Researcher: The target is the MPN domain of UPF0758 protein Clos_1766 from Alkaliphilus oremlandii: KIKGPDDVSNLLMEEMRYLNKEIFNILLLTTKHDIIAIENISVGSLNASIVHPREVFNRAIKRSSSAIILAHNHPSGDPNPSGEDINITKRLIEAGNIIGISVLDHIIIGDGVYFSMKEHKLI

The starting design is an antibody Fv: VH: QVQLVQSGAEVKKPGSSVKVSCKASGYTNTFYPLSWVRQAPGQGLEYLGYIYIETGEANYNDKFKGRVTITADKSTSTAYMELSSLRSEDTAVYYCARTEVYSGRDDKDVWGQGTMVTVSS VL: DVVMTQSPLSLPVTLGQPASISCRSSQSVADDFDRDQLYWFQQRPGQSPRRLIYKASNRDSGVPDRFSGSGSGTDFTLKISRVEAEDVGVYYCMQDLKFPFTFGQGTKLEIK

In silico complex, binder last:
């Protein structure tokens, strides 16, 4: 069960902090925030064309998810979001509101540190 | 080390405006909201608004309804709070602060020294 | 706006004795993960405020362990197990779940 961004970090940091490429994953959650699955959406540079609502919510719908959490890493080790990271997230939130599957947070994994967009009031 | 240094005290007449600056230095991570909070003499704390210096995005307490403007200059890491149509009840110490805490980061809060603004005839 | 109500507003305490400050919000300050967006600040005479407790119960680095925070939802408490002379000042609770972020009225702690 996910109780906050620390739980996402504890789950993903070791797998994602040392990667040479950006990996975009989604955590698929039940209404009680239990993890249904963790699915990879893309490998390589992030942009809105690659991380598209169609791809993200196709996975979420197929798994009967109530909510999702977005996660990706920055190979540089710096977890601060780019403008593109923020824009992608806001677009996915809008789509999720229409579809009825909430995007609860977007976690960026750096080198032993992470950034939660929700905690930073960006979303 | 992280510091917030504010401009000096100001004495203003009713109906005028004041602009207080807040220069951030020593930051290794600049992606935090910078808040403006005021405290009238002998009173509690009141939140005016906040800004992200990186994006210029600001949010305002509706109580001040069009009288407060918060801006930033990214190149100098300086935020500004301008309060217009000043009234005697705007007499207060104005603070800028970085008070957000984030899981996975050991960031303590940082407050400016405060700027006394006195509004009197 | 979320209204934060503190009690007592004035708290005279004998040195070495415990102190307790209550903070109640007009609505829940818990986020989507049931984490309370509740903070405690201390303002010593003539100084800027400083954060003591974040997310209801977590002590900031450098804050003595005699300070503790507790509570959830709408009802929160700051406790000082043994009041010291340096604890004199005004204590504020604050929420940052819903903008505008709001403070309690403050509790002035004094040594008898």
């Amino acid at each position: 069960k996910i109780k906050g961004p620390d739980d996402v970090s504890n789950l993903l940091m070791e797998e994602m902090r040392y990667l040479n490429k950006e990996i975009f994953n989604i955590l698929l959650l039940t209404t009680k925030h239990d993890i249904i699955a963790i699915e990879n959406i893309s490998v390589g540079s992030l942009n809105a064309s690659i991380v598209h609502p169609r791809e993200v919510f196709n996975r979420a719908i197929k798994r009967s998810s109530s909510a999702i959490i977005l996660a990706h890493n920055h190979p540089s080790g710096d977890p601060n979001p780019s403008g593109e990271d923020i824009n992608i997230t806001k677009r996915l939130i809008e789509a999720g509101n229409i579809i009825g599957i909430s995007v609860l947070d977007h976690i960026i994994i750096g080198d032993g540190v992470y950034f939660s967009m929700k905690e930073h009031k960006l979303i | 080390q992280v510091q917030l240094v504010q401009s000096g005290a100001e004495v203003k007449k009713p109906g005028s405006s004041v602009k207080v600056s807040c220069k951030a230095s020593g930051y290794t991570n600049t992606f935090y909201p910078l808040s403006w909070v005021r405290q009238a003499p002998g009173q509690g704390l009141e939140y005016l608004g906040y800004i992200y210096i990186e994006t210029g995005e600001a949010n305002y307490n509706d109580k001040f309804k069009g009288r407060v403007t918060i801006t930033a200059d990214k190149s100098t890491s300086t935020a500004y709070m301008e309060l217009s149509s000043l009234r005697s009840e705007d007499t207060a110490v104005y603070y800028c602060a970085r008070t957000e805490v984030y899981s996975g980061r050991d960031d303590k809060d940082v407050w400016g020294q405060g700027t006394m603004v006195t509004v009197s005839s | 706006d979320v209204v934060m109500t503190q009690s007592p507003l004035s708290l005279p305490v004998t040195l070495g004795q415990p102190a307790s400050i209550s903070c109640r919000s007009s609505q829940s300050v818990a986020d989507d993960f049931d984490r309370d967006q509740l903070y405690w600040f201390q303002q010593r005479p003539g100084q800027s405020p400083r954060r003591l407790i974040y997310k209801a119960s977590n002590r900031d680095s450098g804050v003595p362990d005699r300070f503790s925070g507790s509570g959830s939802g709408t009802d929160f408490t700051l406790k000082i197990s043994r009041v010291e002379a340096e604890d004199v000042g005004v204590y504020y609770c604050m929420q940052d779940l819903k903008f505008p972020f709001t403070f309690g009225q403050g509790t002035k702690l004094e040594i008898k």

How does it sit?

Modeller: These structures and binding effects, however plausible, are computed rather than measured. H: and L: mark the antibody's heavy and light chains, each numbered sequentially; target residues have no prefix.

H:Phe31 rests against Asn80, Pro81 and Phe115, while L:Phe33 covers a patch including Ile2, Ile69 and Leu104. H:Tyr52 and H:Tyr102 hydrogen-bond to His120. Salt bridges join L:Arg35 to Glu119 and L:Asp96 to Lys121.

Researcher: Does H:Phe31 to Leu, with L:Arg35 to Lys, strengthen binding?

Modeller: No, predicted binding gets weaker, so the starting design stays. Leucine touches the same residues as the ring did, but lysine, though still positive, loses the Glu119 salt bridge. Either that loss or leucine's smaller surface could be responsible.

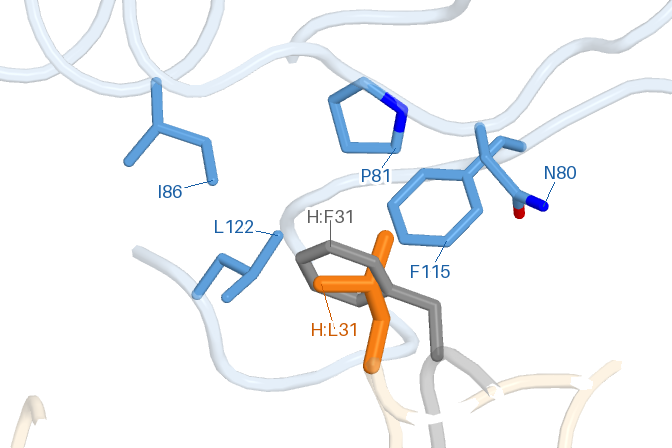
H:Phe31 to Leu near Asn80, Pro81 and Phe115, with the old side chain gray, the new one orange and target residues blue. The close-ups each come from a single predicted structure, whose polar contacts are dashed; a bond that most other predictions lack is treated as absent in the text.

Researcher: Is binding enhanced by the H:Gly104 to Met variant?

Modeller: No, it is essentially unaltered in the prediction, and glycine stays. Glycine only grazes Asp6 and Tyr114, whereas methionine lies against Val113 and Tyr114. The cost of ordering a flexible side chain may offset that packing.

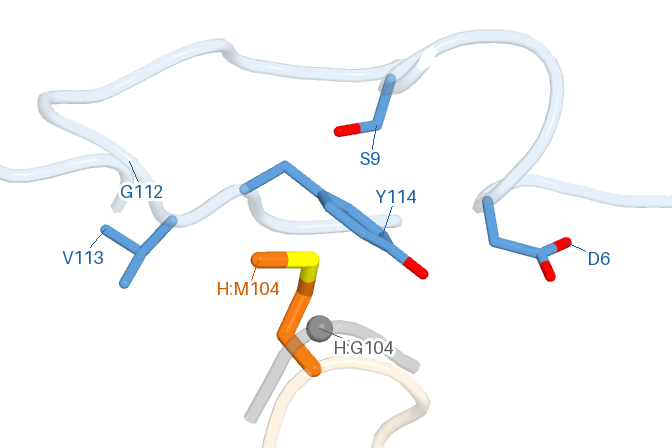
H:Gly104 to Met beside Asp6, Val113 and Tyr114.

Researcher: Describe how a variant with H:Thr55 to Val, H:Ser103 to Gly and H:Arg105 to Gly compares with the best design so far.

Modeller: It is predicted to bind slightly more tightly, and all three carry forward. Valine finds hydrophobic contact with Ile86 that threonine lacked. The glycines give up serine's hydrogen bonds to Tyr114 and Glu119 and arginine's brush with Tyr114, while H:Tyr50 and L:Phe101 gain contact with Lys121. A more flexible loop may let the antibody resettle.

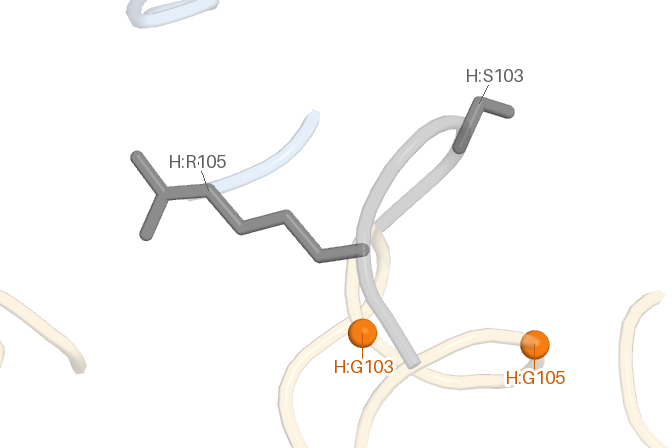
H:Ser103 to Gly and H:Arg105 to Gly, with the old binder overlaid on the new pose and no target residue close enough to draw.

Researcher: Assess whether combining H:Pro33 to Met, H:Gly104 to Asn, L:Lys98 to His and L:Phe101 to Tyr damages binding.

Modeller: It doesn't; predicted binding improves, and all four stay. Proline only skimmed His120, but methionine lies against Lys121, whose long hydrocarbon stem suits a nonpolar partner. Asparagine adds a hydrogen bond to Asp6. These seem the likeliest contributors, since L:His98, like the lysine, has no lasting contact, and L:Tyr101 touches Lys121 less than phenylalanine did.

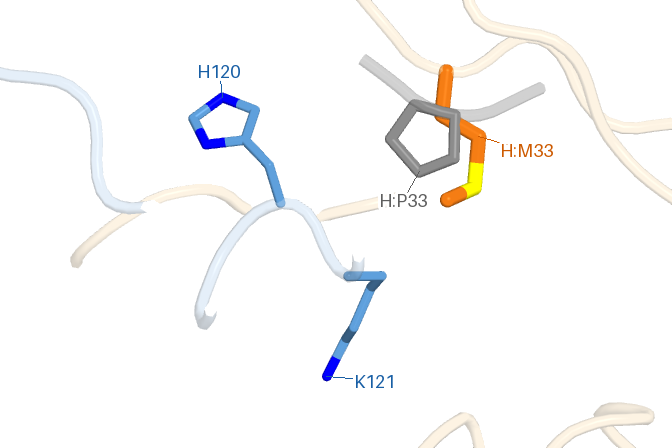
H:Pro33 to Met beside His120 and Lys121.

Researcher: Does H:Leu34 to Met, with H:Glu57 to Asp, strengthen binding?

Modeller: No, computed binding stays about the same, and the pair is set aside. The shorter acid keeps the Lys90 salt bridge, and neither side chain at H:34 engages the target. Elsewhere, H:Tyr102 gains a hydrogen bond to His120 while H:Met33 loses its packing against Lys121, possibly an even trade.

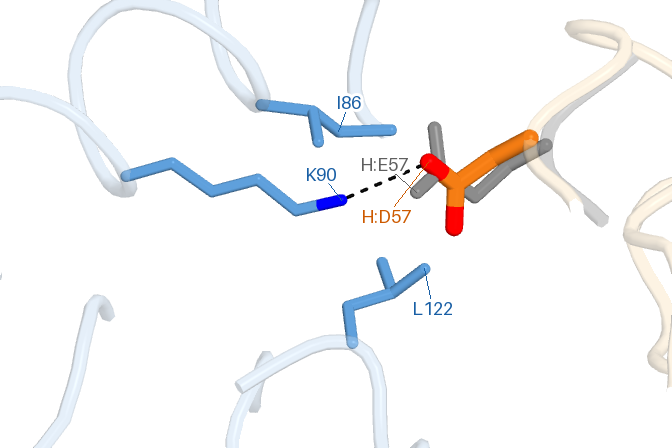
H:Glu57 to Asp near Ile86, Lys90 and Leu122.

Researcher: Is binding enhanced by H:Met33 to Pro, H:Val55 to Thr and L:His98 to Lys?

Modeller: No, predicted binding is diminished, so these reversions are dropped. Proline exchanges the Lys121 packing for a faint touch on His120, and H:Asn29 and H:Phe31 let go of Asn80. Position H:55 remains marginal and L:98 out of contact. This supports a role for H:Met33 without isolating it.

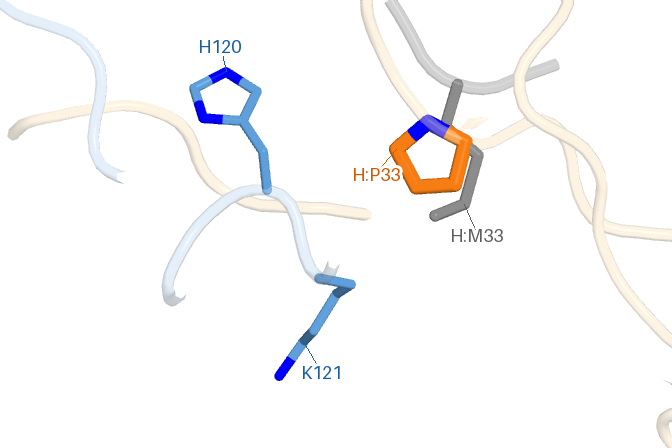
H:Met33 to Pro beside His120 and Lys121.

Researcher: How does H:Leu34 to Met alone compare with the best design so far?

Modeller: It binds slightly more tightly in the model and is kept. Neither residue holds the target, but H:Tyr50 regains a hydrogen bond to the Lys121 backbone, suggesting an indirect effect. H:Glu57 to Asp may have cancelled this small benefit earlier.

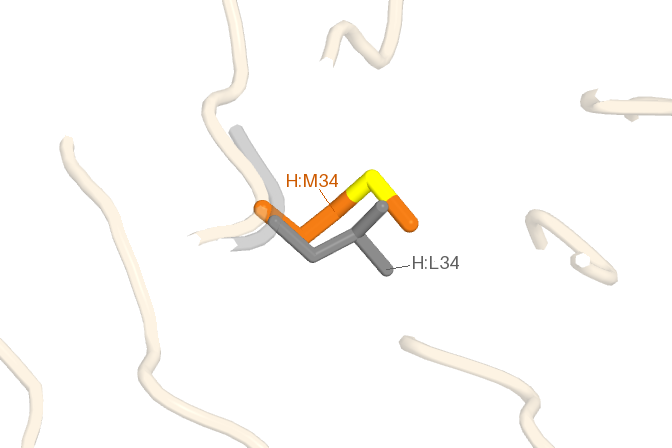
H:Leu34 to Met, with no target residue near enough to show.

Researcher: Assess whether H:Tyr32 to Pro, H:Tyr52 to Leu and L:Asp34 to Gly damage binding.

Modeller: They don't; predicted binding improves slightly, and all are retained. Leucine surrenders tyrosine's contacts with His120 but keeps Leu122 and adds Lys121, reasonable neighbours for an aliphatic side chain. The other two positions have no stable contact before or after, though they may alter loop shape. H:Gly103 also gains a backbone hydrogen bond to Glu119.

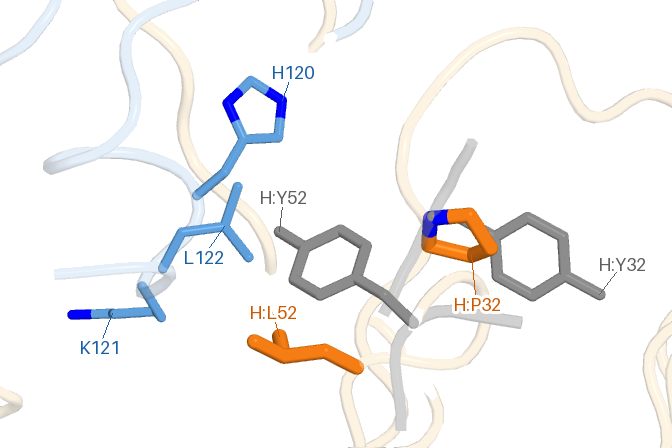
H:Tyr52 to Leu and H:Tyr32 to Pro, with His120, Lys121 and Leu122.

Researcher: Does combining H:Ile53 to Pro, H:Glu57 to Asp, H:Tyr102 to Leu and L:Ala56 to Val strengthen binding?

Modeller: No, modelled binding gets far weaker, and none is kept. Aspartate still pairs with Lys90, leucine still meets His120, and the other two positions remain off the target. However, H:Phe31 loses Pro81 and Phe115, and H:Leu52 loses Lys121. Proline may distort its loop, or His120 may prefer an aromatic partner.

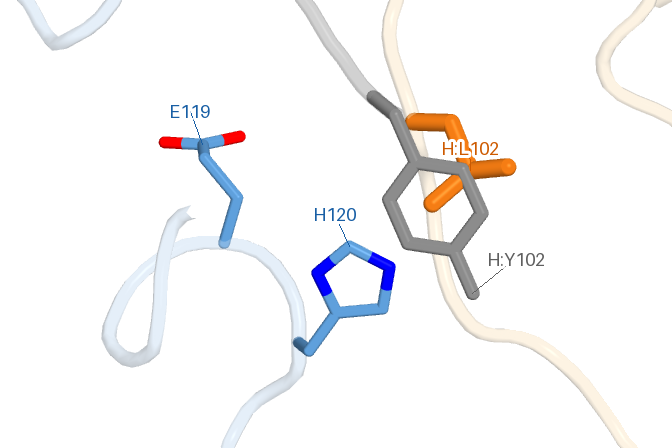
H:Tyr102 to Leu beside Glu119 and His120.

Researcher: Is binding enhanced by H:Asn29 to Ala, H:Glu57 to Asp and L:Ala56 to Val?

Modeller: No, it is predicted to be slightly diminished, and the variant is dropped. The Lys90 bridge persists, and neither other position grips the target before or after. Glu119 loses its bond to H:Gly103 but gains other partners, so the contacts offer no clear explanation. The mild result suggests that the previous variant's large loss involves H:Pro53 or H:Leu102.

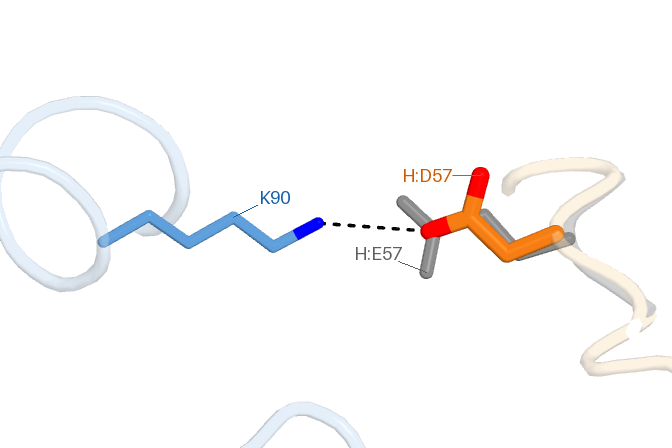
H:Glu57 to Asp beside Lys90.

Researcher: Describe how H:Asp109 to Glu compares with the best design so far.

Modeller: It probably binds more weakly, according to the prediction, so aspartate stays. Neither acid makes a persistent target contact, leaving the result unexplained.

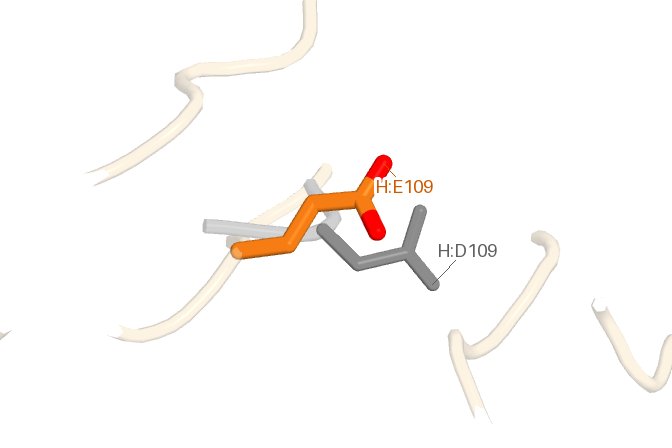
H:Asp109 to Glu, with no target residue within drawing range.

Researcher: Assess whether H:Phe31 to Asn, H:Val55 to Thr, H:Gly103 to Phe and L:Phe33 to Gly damage binding.

Modeller: They do; predicted binding suffers greatly, and all are discarded. The antibody cannot be placed reliably, so its new contacts are unknown. Removing the rings from both the Phe115 and Ile2 patches plausibly costs two hydrophobic anchors. Bulk at H:103, whose backbone bonded to Glu119, could also interfere; the valine had only glancing contacts to lose.

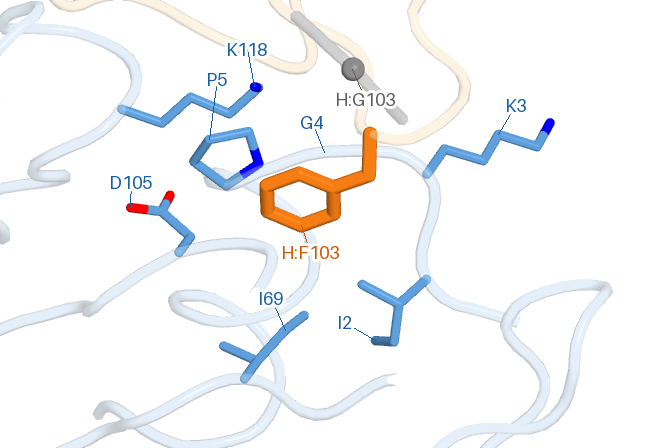
H:Gly103 to Phe near Ile2, Ile69 and Asp105, with the old binder overlaid on the new pose.

Researcher: Do H:Tyr102 to Gly, H:Gly103 to Ser and L:Tyr101 to Phe strengthen binding?

Modeller: No, computed binding gets weaker, so the best design so far stands. Glycine nearly abandons His120, where tyrosine packed. Serine bonds to Tyr114 in place of glycine's link to Glu119, and either ring at L:101 only brushes Lys121. Uncovering His120 is a plausible cause, though H:Leu52 also loses Lys121.

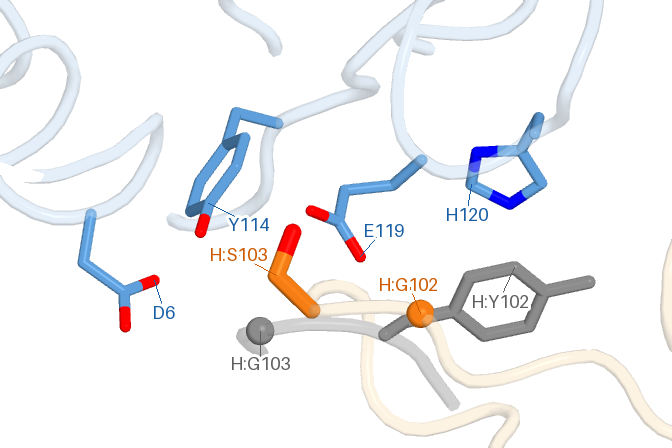
H:Gly103 to Ser and H:Tyr102 to Gly near Tyr114, Glu119 and His120.

Researcher: Is binding enhanced by H:Tyr102 to His with L:Phe33 to Tyr?

Modeller: Yes, predicted binding is enhanced, and both replacements are kept. Histidine preserves the packing against His120 and adds a hydrogen bond to it. Tyrosine still covers Ile2, Lys3 and Gly4, but trades the target's His33, Ile69 and Leu104 for Pro5 and a hydrogen bond to Asp105. Each offers a ring with a well-placed polar group, and either could supply the gain.

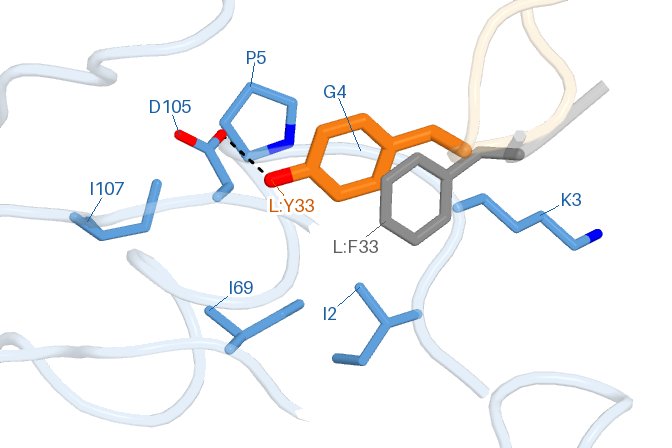
L:Phe33 to Tyr among Ile2, Lys3, Gly4, Pro5 and Asp105.

Researcher: Which design is best overall?

Modeller: That last variant, with a confidently modelled interface and far better predicted binding than the start: VH: QVQLVQSGAEVKKPGSSVKVSCKASGYTNTFPMMSWVRQAPGQGLEYLGYILIEVGEANYNDKFKGRVTITADKSTSTAYMELSSLRSEDTAVYYCARTEVHGNGDDKDVWGQGTMVTVSS VL: DVVMTQSPLSLPVTLGQPASISCRSSQSVADDYGRDQLYWFQQRPGQSPRRLIYKASNRDSGVPDRFSGSGSGTDFTLKISRVEAEDVGVYYCMQDLHFPYTFGQGTKLEIK

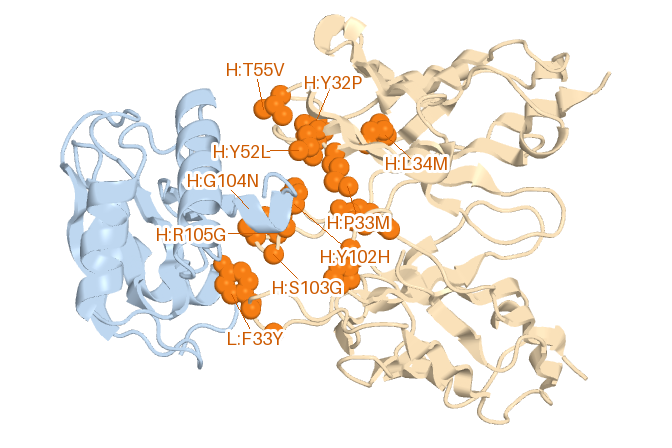
The final complex, with the target pale blue, the binder pale orange and side chains that differ from the start as orange spheres.

Researcher: What does this target want from a binder?

Modeller: The predictions favor three rings: a hydrophobic one at H:31 against Pro81 and Phe115, and rings that can hydrogen-bond at H:102 for His120 and L:33 for Asp105. They also favor nonpolar side chains at H:33 and H:52 around Lys121, with glycine at H:103 and a small polar residue at H:104 beside Tyr114. Complementary charges complete the interface: H:Glu57 with Lys90, L:Asp32 with Lys118, L:Asp96 with Lys121, and L:Arg35 and L:Lys55 with Glu119.

They argue against stripping those rings, placing proline at H:33 or H:53, or assuming that replacements of like charge are harmless. Since most replacements come in groups, these preferences for individual positions remain inferences.